# A helical minibinder against a molybdopterin oxidoreductase

## The starting interface

The target is a molybdopterin oxidoreductase from Bacillota, possibly a single domain of it, and the binder is a 92-residue helical miniprotein. All structures are computer models, and every binding outcome is predicted from them rather than measured.

Target sequence: MRKKDIICIICPIGCKITVSGEESRIDSMEGHTCKRGEGYAKDEFIHPVRILTSSVKVNNGKKQLIAVRSDKPVPKELLLECMEEIKRAEITAPIKCKDIVIKDILGTGINIVATGCDI

Starting binder sequence: SEEEEAARARQIIKEILRRAVERIKRGESVEEVIEESEAEIMDALREYFFNPIVMELMDLVIRKLDNIKEWYEEHPDPEDAERMINNLIKLL

Computed backbone of the complex, before any changes:
Amino acid sequence: MRKKDIICIICPIGCKITVSGEESRIDSMEGHTCKRGEGYAKDEFIHPVRILTSSVKVNNGKKQLIAVRSDKPVPKELLLECMEEIKRAEITAPIKCKDIVIKDILGTGINIVATGCDI
Amino acid sequence: SEEEEAARARQIIKEILRRAVERIKRGESVEEVIEESEAEIMDALREYFFNPIVMELMDLVIRKLDNIKEWYEEHPDPEDAERMINNLIKLL
Repeated sequence: MRKKDIICIICPIGCKITVSGEESRIDSMEGHTCKRGEGYAKDEFIHPVRILTSSVKVNNGKKQLIAVRSDKPVPKELLLECMEEIKRAEITAPIKCKDIVIKDILGTGINIVATGCDI
Repeated sequence: SEEEEAARARQIIKEILRRAVERIKRGESVEEVIEESEAEIMDALREYFFNPIVMELMDLVIRKLDNIKEWYEEHPDPEDAERMINNLIKLL
């Protein structure tokens, strides 16, 4: 049995949700006040995901780096491999905000997109 | 060091988020403030994103900001957005 305290990020209350269970089974959950908070805590307990943030080298731009993010949360276990792909990537100015820098990274259906512009 | 970079990143994020709260209090669009604040944070920290402490910090920040936008779309109360941003600041 494992027990984890998760701070809910969903609503203004900011509940502290205590989750107990096994690797893939939740036995109890306390402290949540809404259904979205319940779902957030379940996901974090069973299969954590993360928004990936990083930077990509820019050729012929005003800046040498541009910030990028994943357009969906990435499974936590894939983050390091995603970072290796991003380190090898380069993009050439001009760059529009939200341009796809890497499509379907590692075959996940998740894109790496620019958050800045370099026109 | 990674700890020094993380400390600078936290300060940068807090300053931008405190400004975001003031912008919302003055009546600016919650969605615009959040989107512009995210972009400003991402740009300011672009040289820090290979630091694993900063990467974990940014997951919290970005996911919370996205959730605030979703909450506001369903519950369009600017004071809720202000409170949620202030709660995020407390976690940093």

Binder helix 2 and the following loop lie against the target's strand residues Thr53, Ser54 and Ala67 and its helical Met83. Helix 3 runs past target Arg50, Ile51 and the loop from Ile9 to Pro12, which helix 4 also reaches. Acidic binder side chains pair with target Arg36, Arg50, Lys63 and Arg69.

Each candidate is built on the best design so far, called the template, and compared with it. Substitutions always refer to the binder.

## The strand face and the Ile9–Pro12 loop

M42A+F49L+W71E is predicted to bind more tightly and becomes the template. Ala42 only grazes target Thr53 and Ala67, where methionine was packed, while Leu49 keeps phenylalanine's contacts with target Thr53 and Ser54. Position 71 trades tryptophan's contact with target Cys11 and Pro12 for a salt bridge to target Arg36. Binder Glu35 also pairs with target Lys98, although binder Asp43 loses target Lys63. Smaller side chains may let the binder settle better, but no substitution can be credited individually.

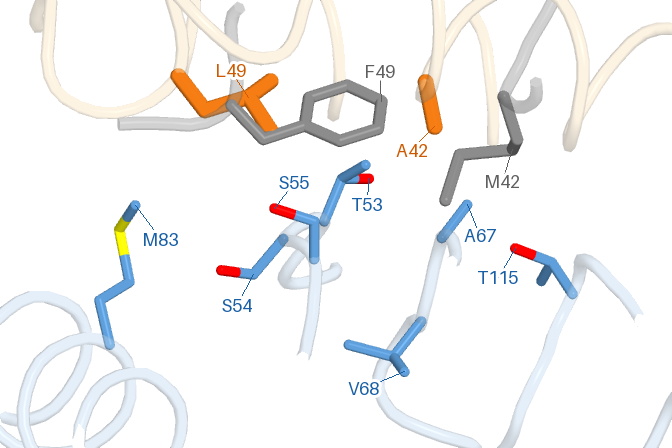
F49L and M42A near target Thr53, Ser54 and Ala67, with old side chains in gray, new ones in orange and target residues in blue. In every panel, a dashed line is a polar contact in that particular model; the text counts only contacts that most of the models share.

With K64R, predicted affinity increases greatly, and the substitution is carried forward. In the template, this helix 3 lysine hydrogen-bonds to the backbone of target Ile9, Ile10 and Cys11. Arginine bonds to Ile9 and Cys11 and shifts its packing from the isoleucines to the cysteine. Its broad, flat guanidinium group may fit the loop's carbonyls better, though the contacts alone do not explain so large a gain.

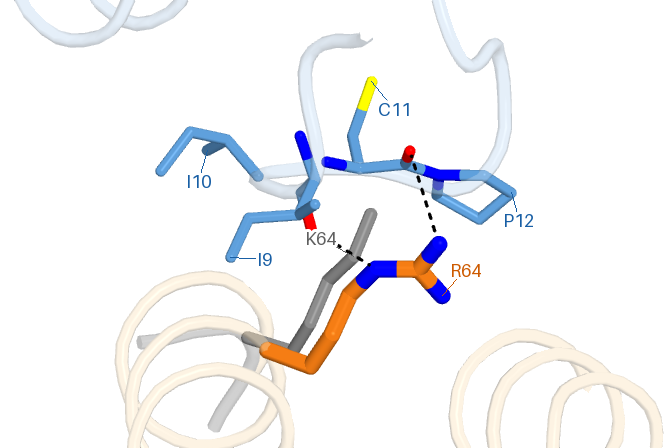
K64R beside the target loop from Ile9 to Pro12.

## Along helices 2 and 3

E35A+F50M+I62D+D66H comes out far behind in the prediction, with no reliable placement on the target. In the template, binder Glu35 and Asp66 pair with target Lys98 and Arg69, binder Phe50 rests on target Met83 and Lys87, and binder Ile62 meets target Ile51. Removing those acids while putting a charge against a hydrophobic residue could each be costly.

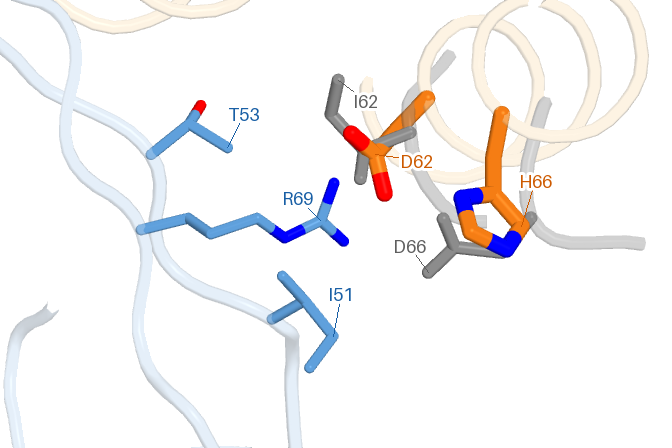
I62D and D66H with target Ile51, Thr53 and Arg69.

For E35R+L49V+N67Q+E71P, predicted affinity is much lower. Binder positions 35 and 71 lose their salt bridges, Val49 contacts target Met83 instead of Thr53 and Ser54, and Gln67 lacks asparagine's hydrogen bond to target Arg36. Proline may also distort helix 3.

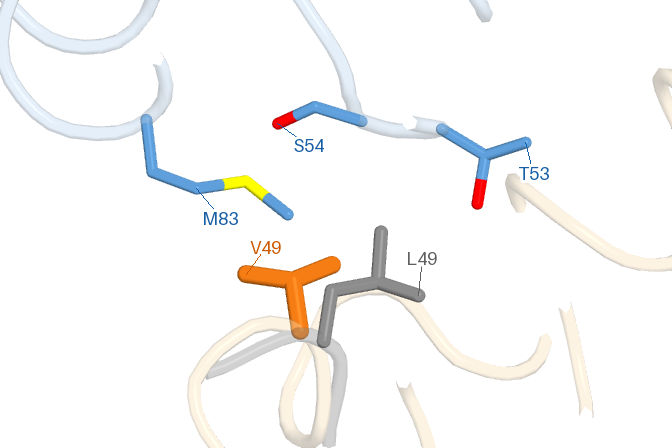
L49V with target Thr53, Ser54 and Met83.

## Acidic residues around the rim

D80E leaves predicted affinity essentially unchanged and is not kept. Neither acid makes lasting contact with the target from this helix 4 position, so the extra length probably has nothing to engage.

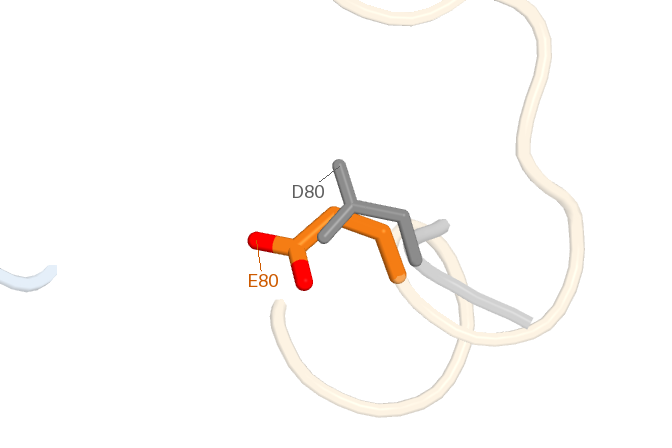
D80E, with no target residue close enough to be drawn.

D77N also comes out level in the prediction, and the template stands. This binder loop position has no persistent target contact before or after, and its charge appears dispensable.

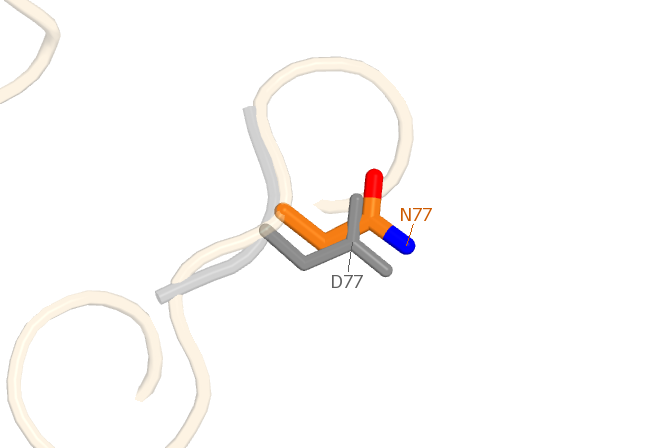
D77N, with no target residue near enough to show.

With E70D, the modelled interface is about as good as before, and glutamate is retained. The shorter acid still forms the salt bridge to target Arg36, whose flexible side chain can presumably accommodate either length.

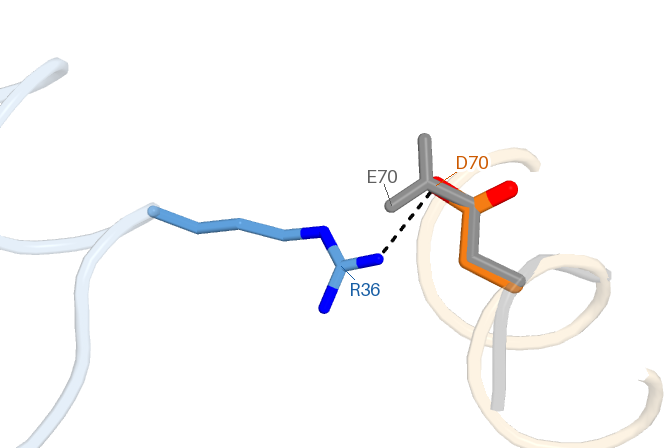
E70D beside target Arg36.

## The central helix and its flanks

E38K+A39K+R64Q is predicted to bind far more weakly, and no dependable complex emerges. Lys38 reverses a charge that paired with target Arg69, and Lys39 adds bulk where alanine sat against target Thr115. Glutamine is shorter than the arginine that bonded to the target loop, and uncharged. Any of these could contribute.

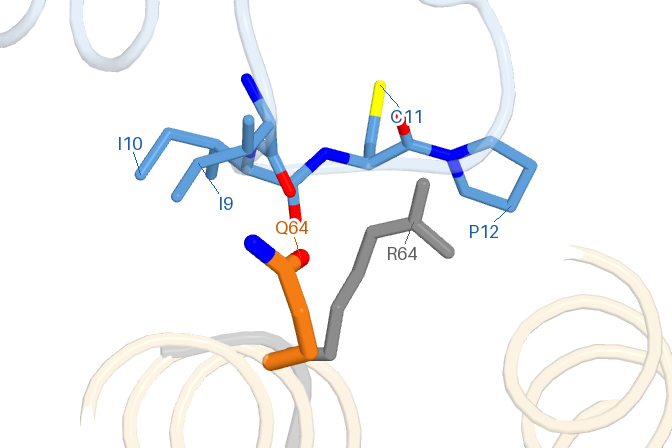
R64Q laid onto the template's pose, with target Ile9, Ile10, Cys11 and Pro12.

For E31M+A44G+I62T+E74Q, predicted affinity is higher, making this the new template. Thr62, branched like isoleucine but smaller and more polar, stays against target Ile51. Binder positions 31, 44 and 74 have little or no target contact before or after. Binder Met84 gains contact with target Pro12, while binder Glu71 loses its bridge to target Arg36. These shifts do not clearly account for the gain, which belongs to the set as a whole.

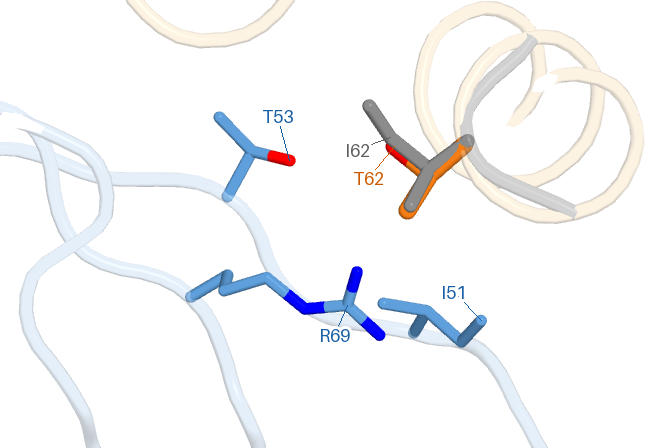
I62T with target Ile51, Thr53 and Arg69.

With E38Y+M58T+N67A+E70T, the modelled interface deteriorates. Tyr38 exchanges the salt bridge to target Arg69 for packing against target Thr115, while Thr58 keeps contact with target Thr53. Ala67 and Thr70 both let go of target Arg36, and Ala67 also leaves target Ile10 and Cys11. The lost polar pairings are a plausible cause.

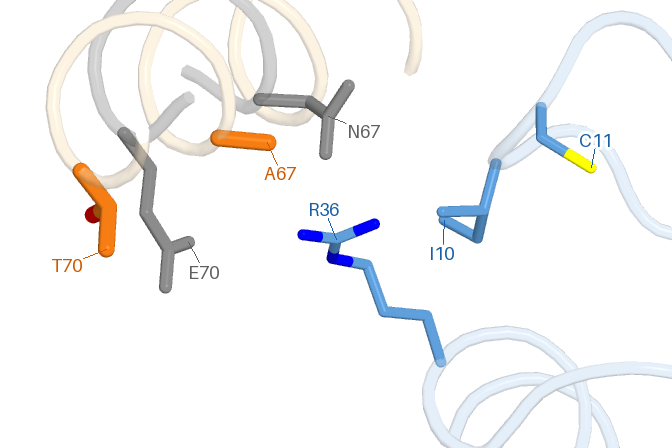
N67A and E70T with target Ile10, Cys11 and Arg36.

R46H+R63L+D66Q+E70T falls far behind in the prediction and cannot be placed with confidence. In the template, binder Arg63 lies among target Ile9, Ile10, Tyr40 and Ile51 and hydrogen-bonds to the backbone of target Val49, a bond that leucine's side chain cannot make. The candidate also removes the acids facing target Arg69 and Arg36, and replaces the arginine resting on target Leu65.

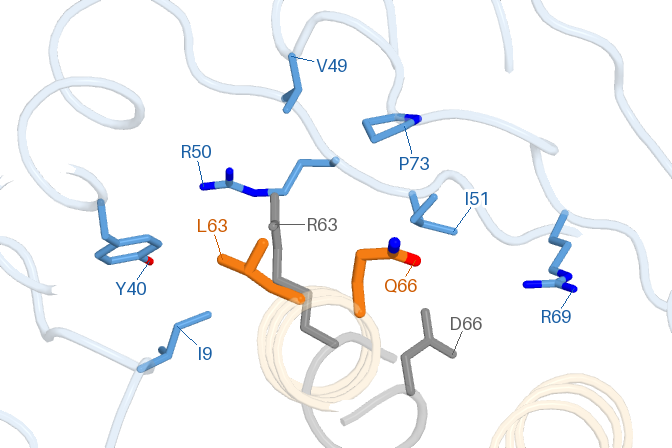
R63L and D66Q with target Ile9, Tyr40, Val49, Ile51 and Arg69.

Predicted affinity decreases sharply with R46T+D59V+R64W, and the binding mode is unresolved. Binder Asp59 and Arg64 hydrogen-bond to the target backbone in the template, at Ile51 and at Ile9 and Cys11 respectively. Valine has no polar group, and tryptophan is a rigid, bulky stand-in for arginine. Thr46 also has less reach toward target Leu65.

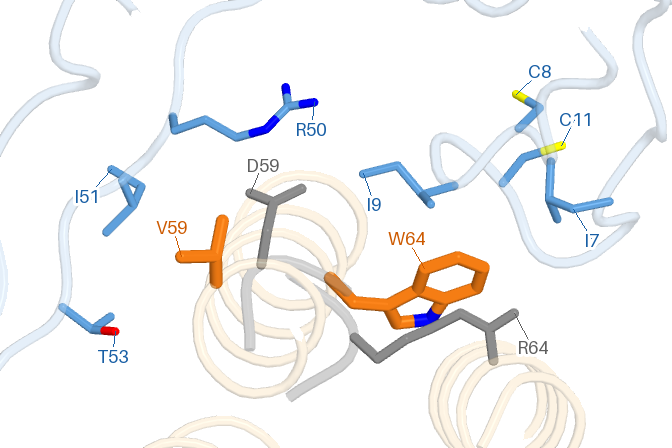
R64W and D59V with target Ile9, Cys11, Arg50 and Ile51.

## The binder loop and neighbouring helices

E35L+R46Y+D66Q is predicted to bind much more weakly, again without a well-defined complex. It removes the charges that pair with target Lys98 and Arg69 and puts an aromatic ring at the loop position beside target Leu65. Lost charge complementarity is one possible explanation, but the ring's effect cannot be separated from it.

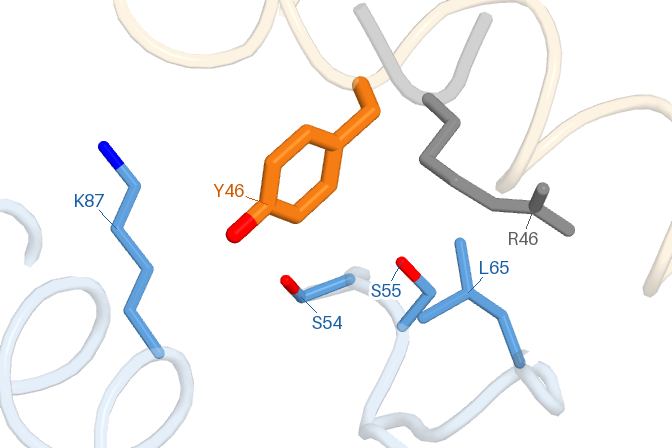
R46Y with target Ser54, Ser55, Leu65 and Lys87.

For A39G+M58K+L60M+R64F, the modelled interface deteriorates severely. Phe64 moves to target Pro12 and gives up the backbone hydrogen bonds to target Ile9 and Cys11, and binder Glu70 loses its bridge to target Arg36. Met60 stays against target Ile9, and Gly39 makes only slight contact. Lys58 gains hydrogen bonds to target Thr53, but the new contacts apparently do not offset the losses.

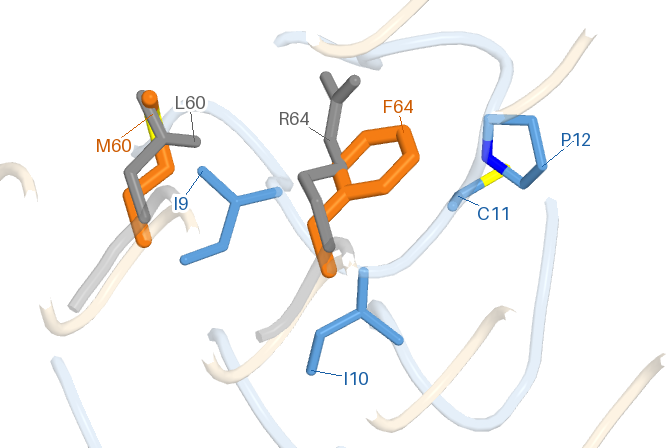
R64F and L60M beside the target loop from Ile9 to Pro12.

With R46K+F50H+M55F+L60M, predicted affinity is far lower and the binder's placement is uncertain. In the template, binder Phe50 and Met55 cover target Met83, Leu79 and Leu80. Histidine is more polar and phenylalanine less pliable than the residues they replace, which may suit this hydrophobic patch poorly. The milder changes facing target Leu65 and Ile9 cannot be ruled out.

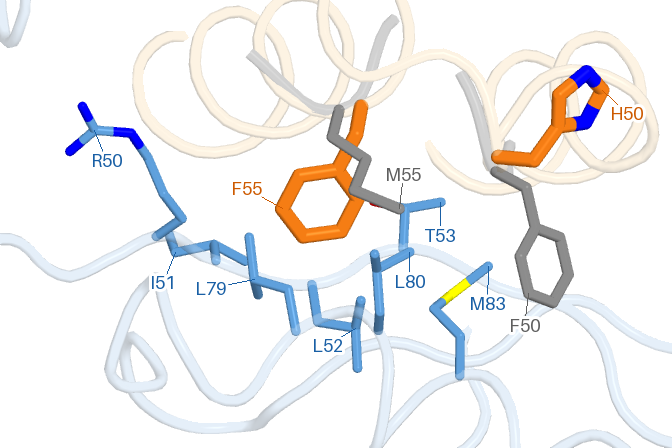
M55F and F50H laid onto the template's pose, with target Leu79, Leu80 and Met83.

## Helix 3 against the target backbone

D59E+R64M+E70D comes out far behind in the prediction, and the binder shifts on the target. Glu59 touches target Arg50 and Ile51 without aspartate's backbone hydrogen bond, and Met64 contacts target Ile9 without arginine's. Asp70 disengages from target Arg36, and binder Met55 leaves target Leu79 and Leu80. Because E70D alone was neutral on an earlier template, the other substitutions are the likelier causes.

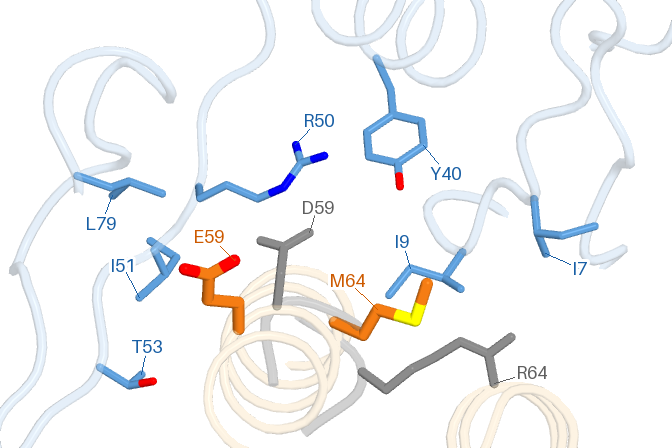
R64M and D59E with target Ile9, Arg50 and Ile51.

R63A alone lowers predicted affinity greatly and leaves no trustworthy pose. Alanine can neither fill the space among target Ile9, Ile10, Tyr40 and Ile51 nor reach the backbone of target Val49. The arginine therefore seems to be an anchor, despite lying near the like charge of target Arg50.

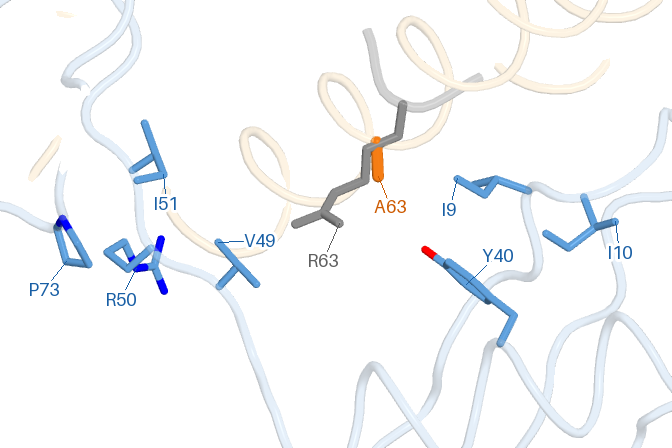
R63A with target Ile9, Ile10, Tyr40, Val49, Arg50 and Ile51.

E35W+L49R+R63M is predicted to bind far less tightly. Met63 preserves much of arginine's packing but lacks the hydrogen bond to target Val49, hinting that a long nonpolar chain is not enough. However, Trp35 also replaces the salt bridge to target Lys98 with packing, Arg49 moves to target Ser55 and Leu65, and binder Met55 loses target Leu79 and Leu80.

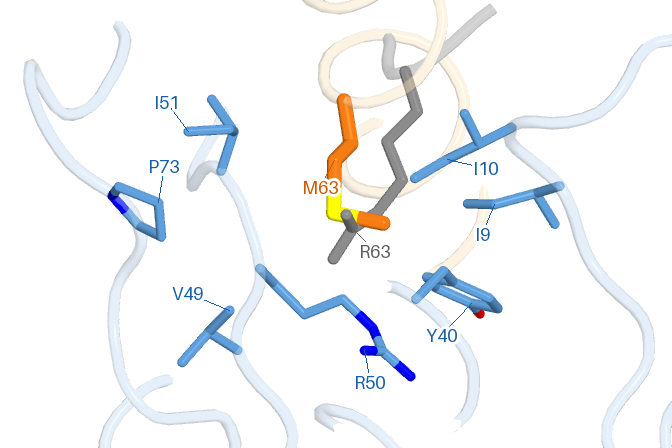
R63M with target Ile9, Tyr40, Val49 and Ile51.

With D59V, predicted affinity decreases steeply, and the model finds no convincing arrangement. Aspartate lies against target Arg50 and hydrogen-bonds to the backbone of target Ile51, whereas valine offers neither charge nor an acceptor. This substitution could by itself account for the result of R46T+D59V+R64W. Together with the glutamate candidate, it suggests that both the carboxylate and its short reach matter.

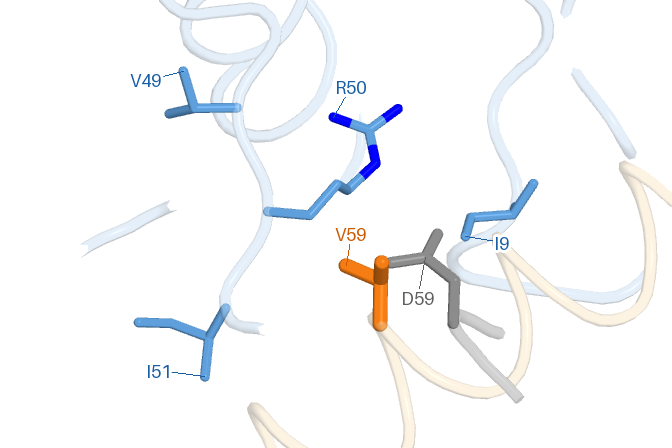
D59V with target Ile9, Val49, Arg50 and Ile51.

## The resulting complex

The best design carries E31M+M42A+A44G+F49L+I62T+K64R+W71E+E74Q. It is predicted to bind far more tightly than the starting design, with a confidently modelled interface.

Final binder sequence: SEEEEAARARQIIKEILRRAVERIKRGESVMEVIEESEAEIADGLREYLFNPIVMELMDLVTRRLDNIKEEYEQHPDPEDAERMINNLIKLL

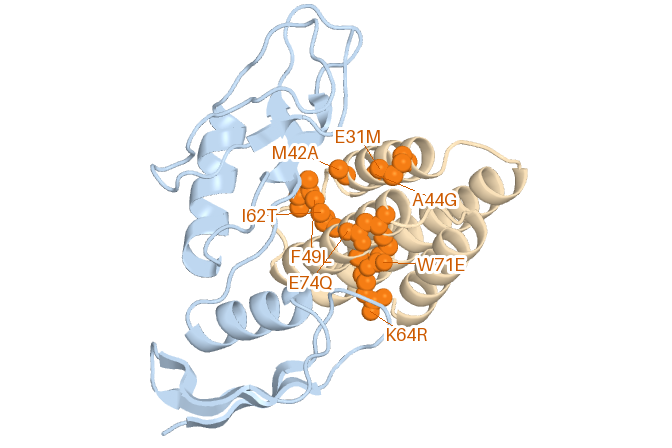
The whole final complex, with the target in pale blue, the binder in pale orange and side chains that differ from the start as orange spheres.

## What the target wants from a binder

The predictions favor a central helix whose side chains hydrogen-bond to exposed target backbone. Binder position 59 wants a short acid for target Ile51. Position 63 wants arginine, which packs among target Ile9, Ile10, Tyr40 and Ile51 while bonding to Val49. Position 64 prefers arginine to lysine for target Ile9 and Cys11. Single substitutions support each of these positions.

The surrounding preferences rest mostly on combined substitutions and are less certain. The models favor hydrophobic side chains at binder positions 49 and 58 over the target strand at Thr53, and at 50 and 55 against target Leu79, Leu80 and Met83. Small Ala42 and Thr62 are accommodated, and every candidate replacing Arg46 falls behind. Acids at binder positions 35, 38, 56, 66 and 70 complement the target's lysines and arginines, with Asn67 also bonding to target Arg36. Conservative changes at 70, 77 and 80 make little predicted difference.

The predictions argue against trading the backbone hydrogen bonds for hydrophobic packing, truncating binder Arg63, or removing or reversing several interface acids at once.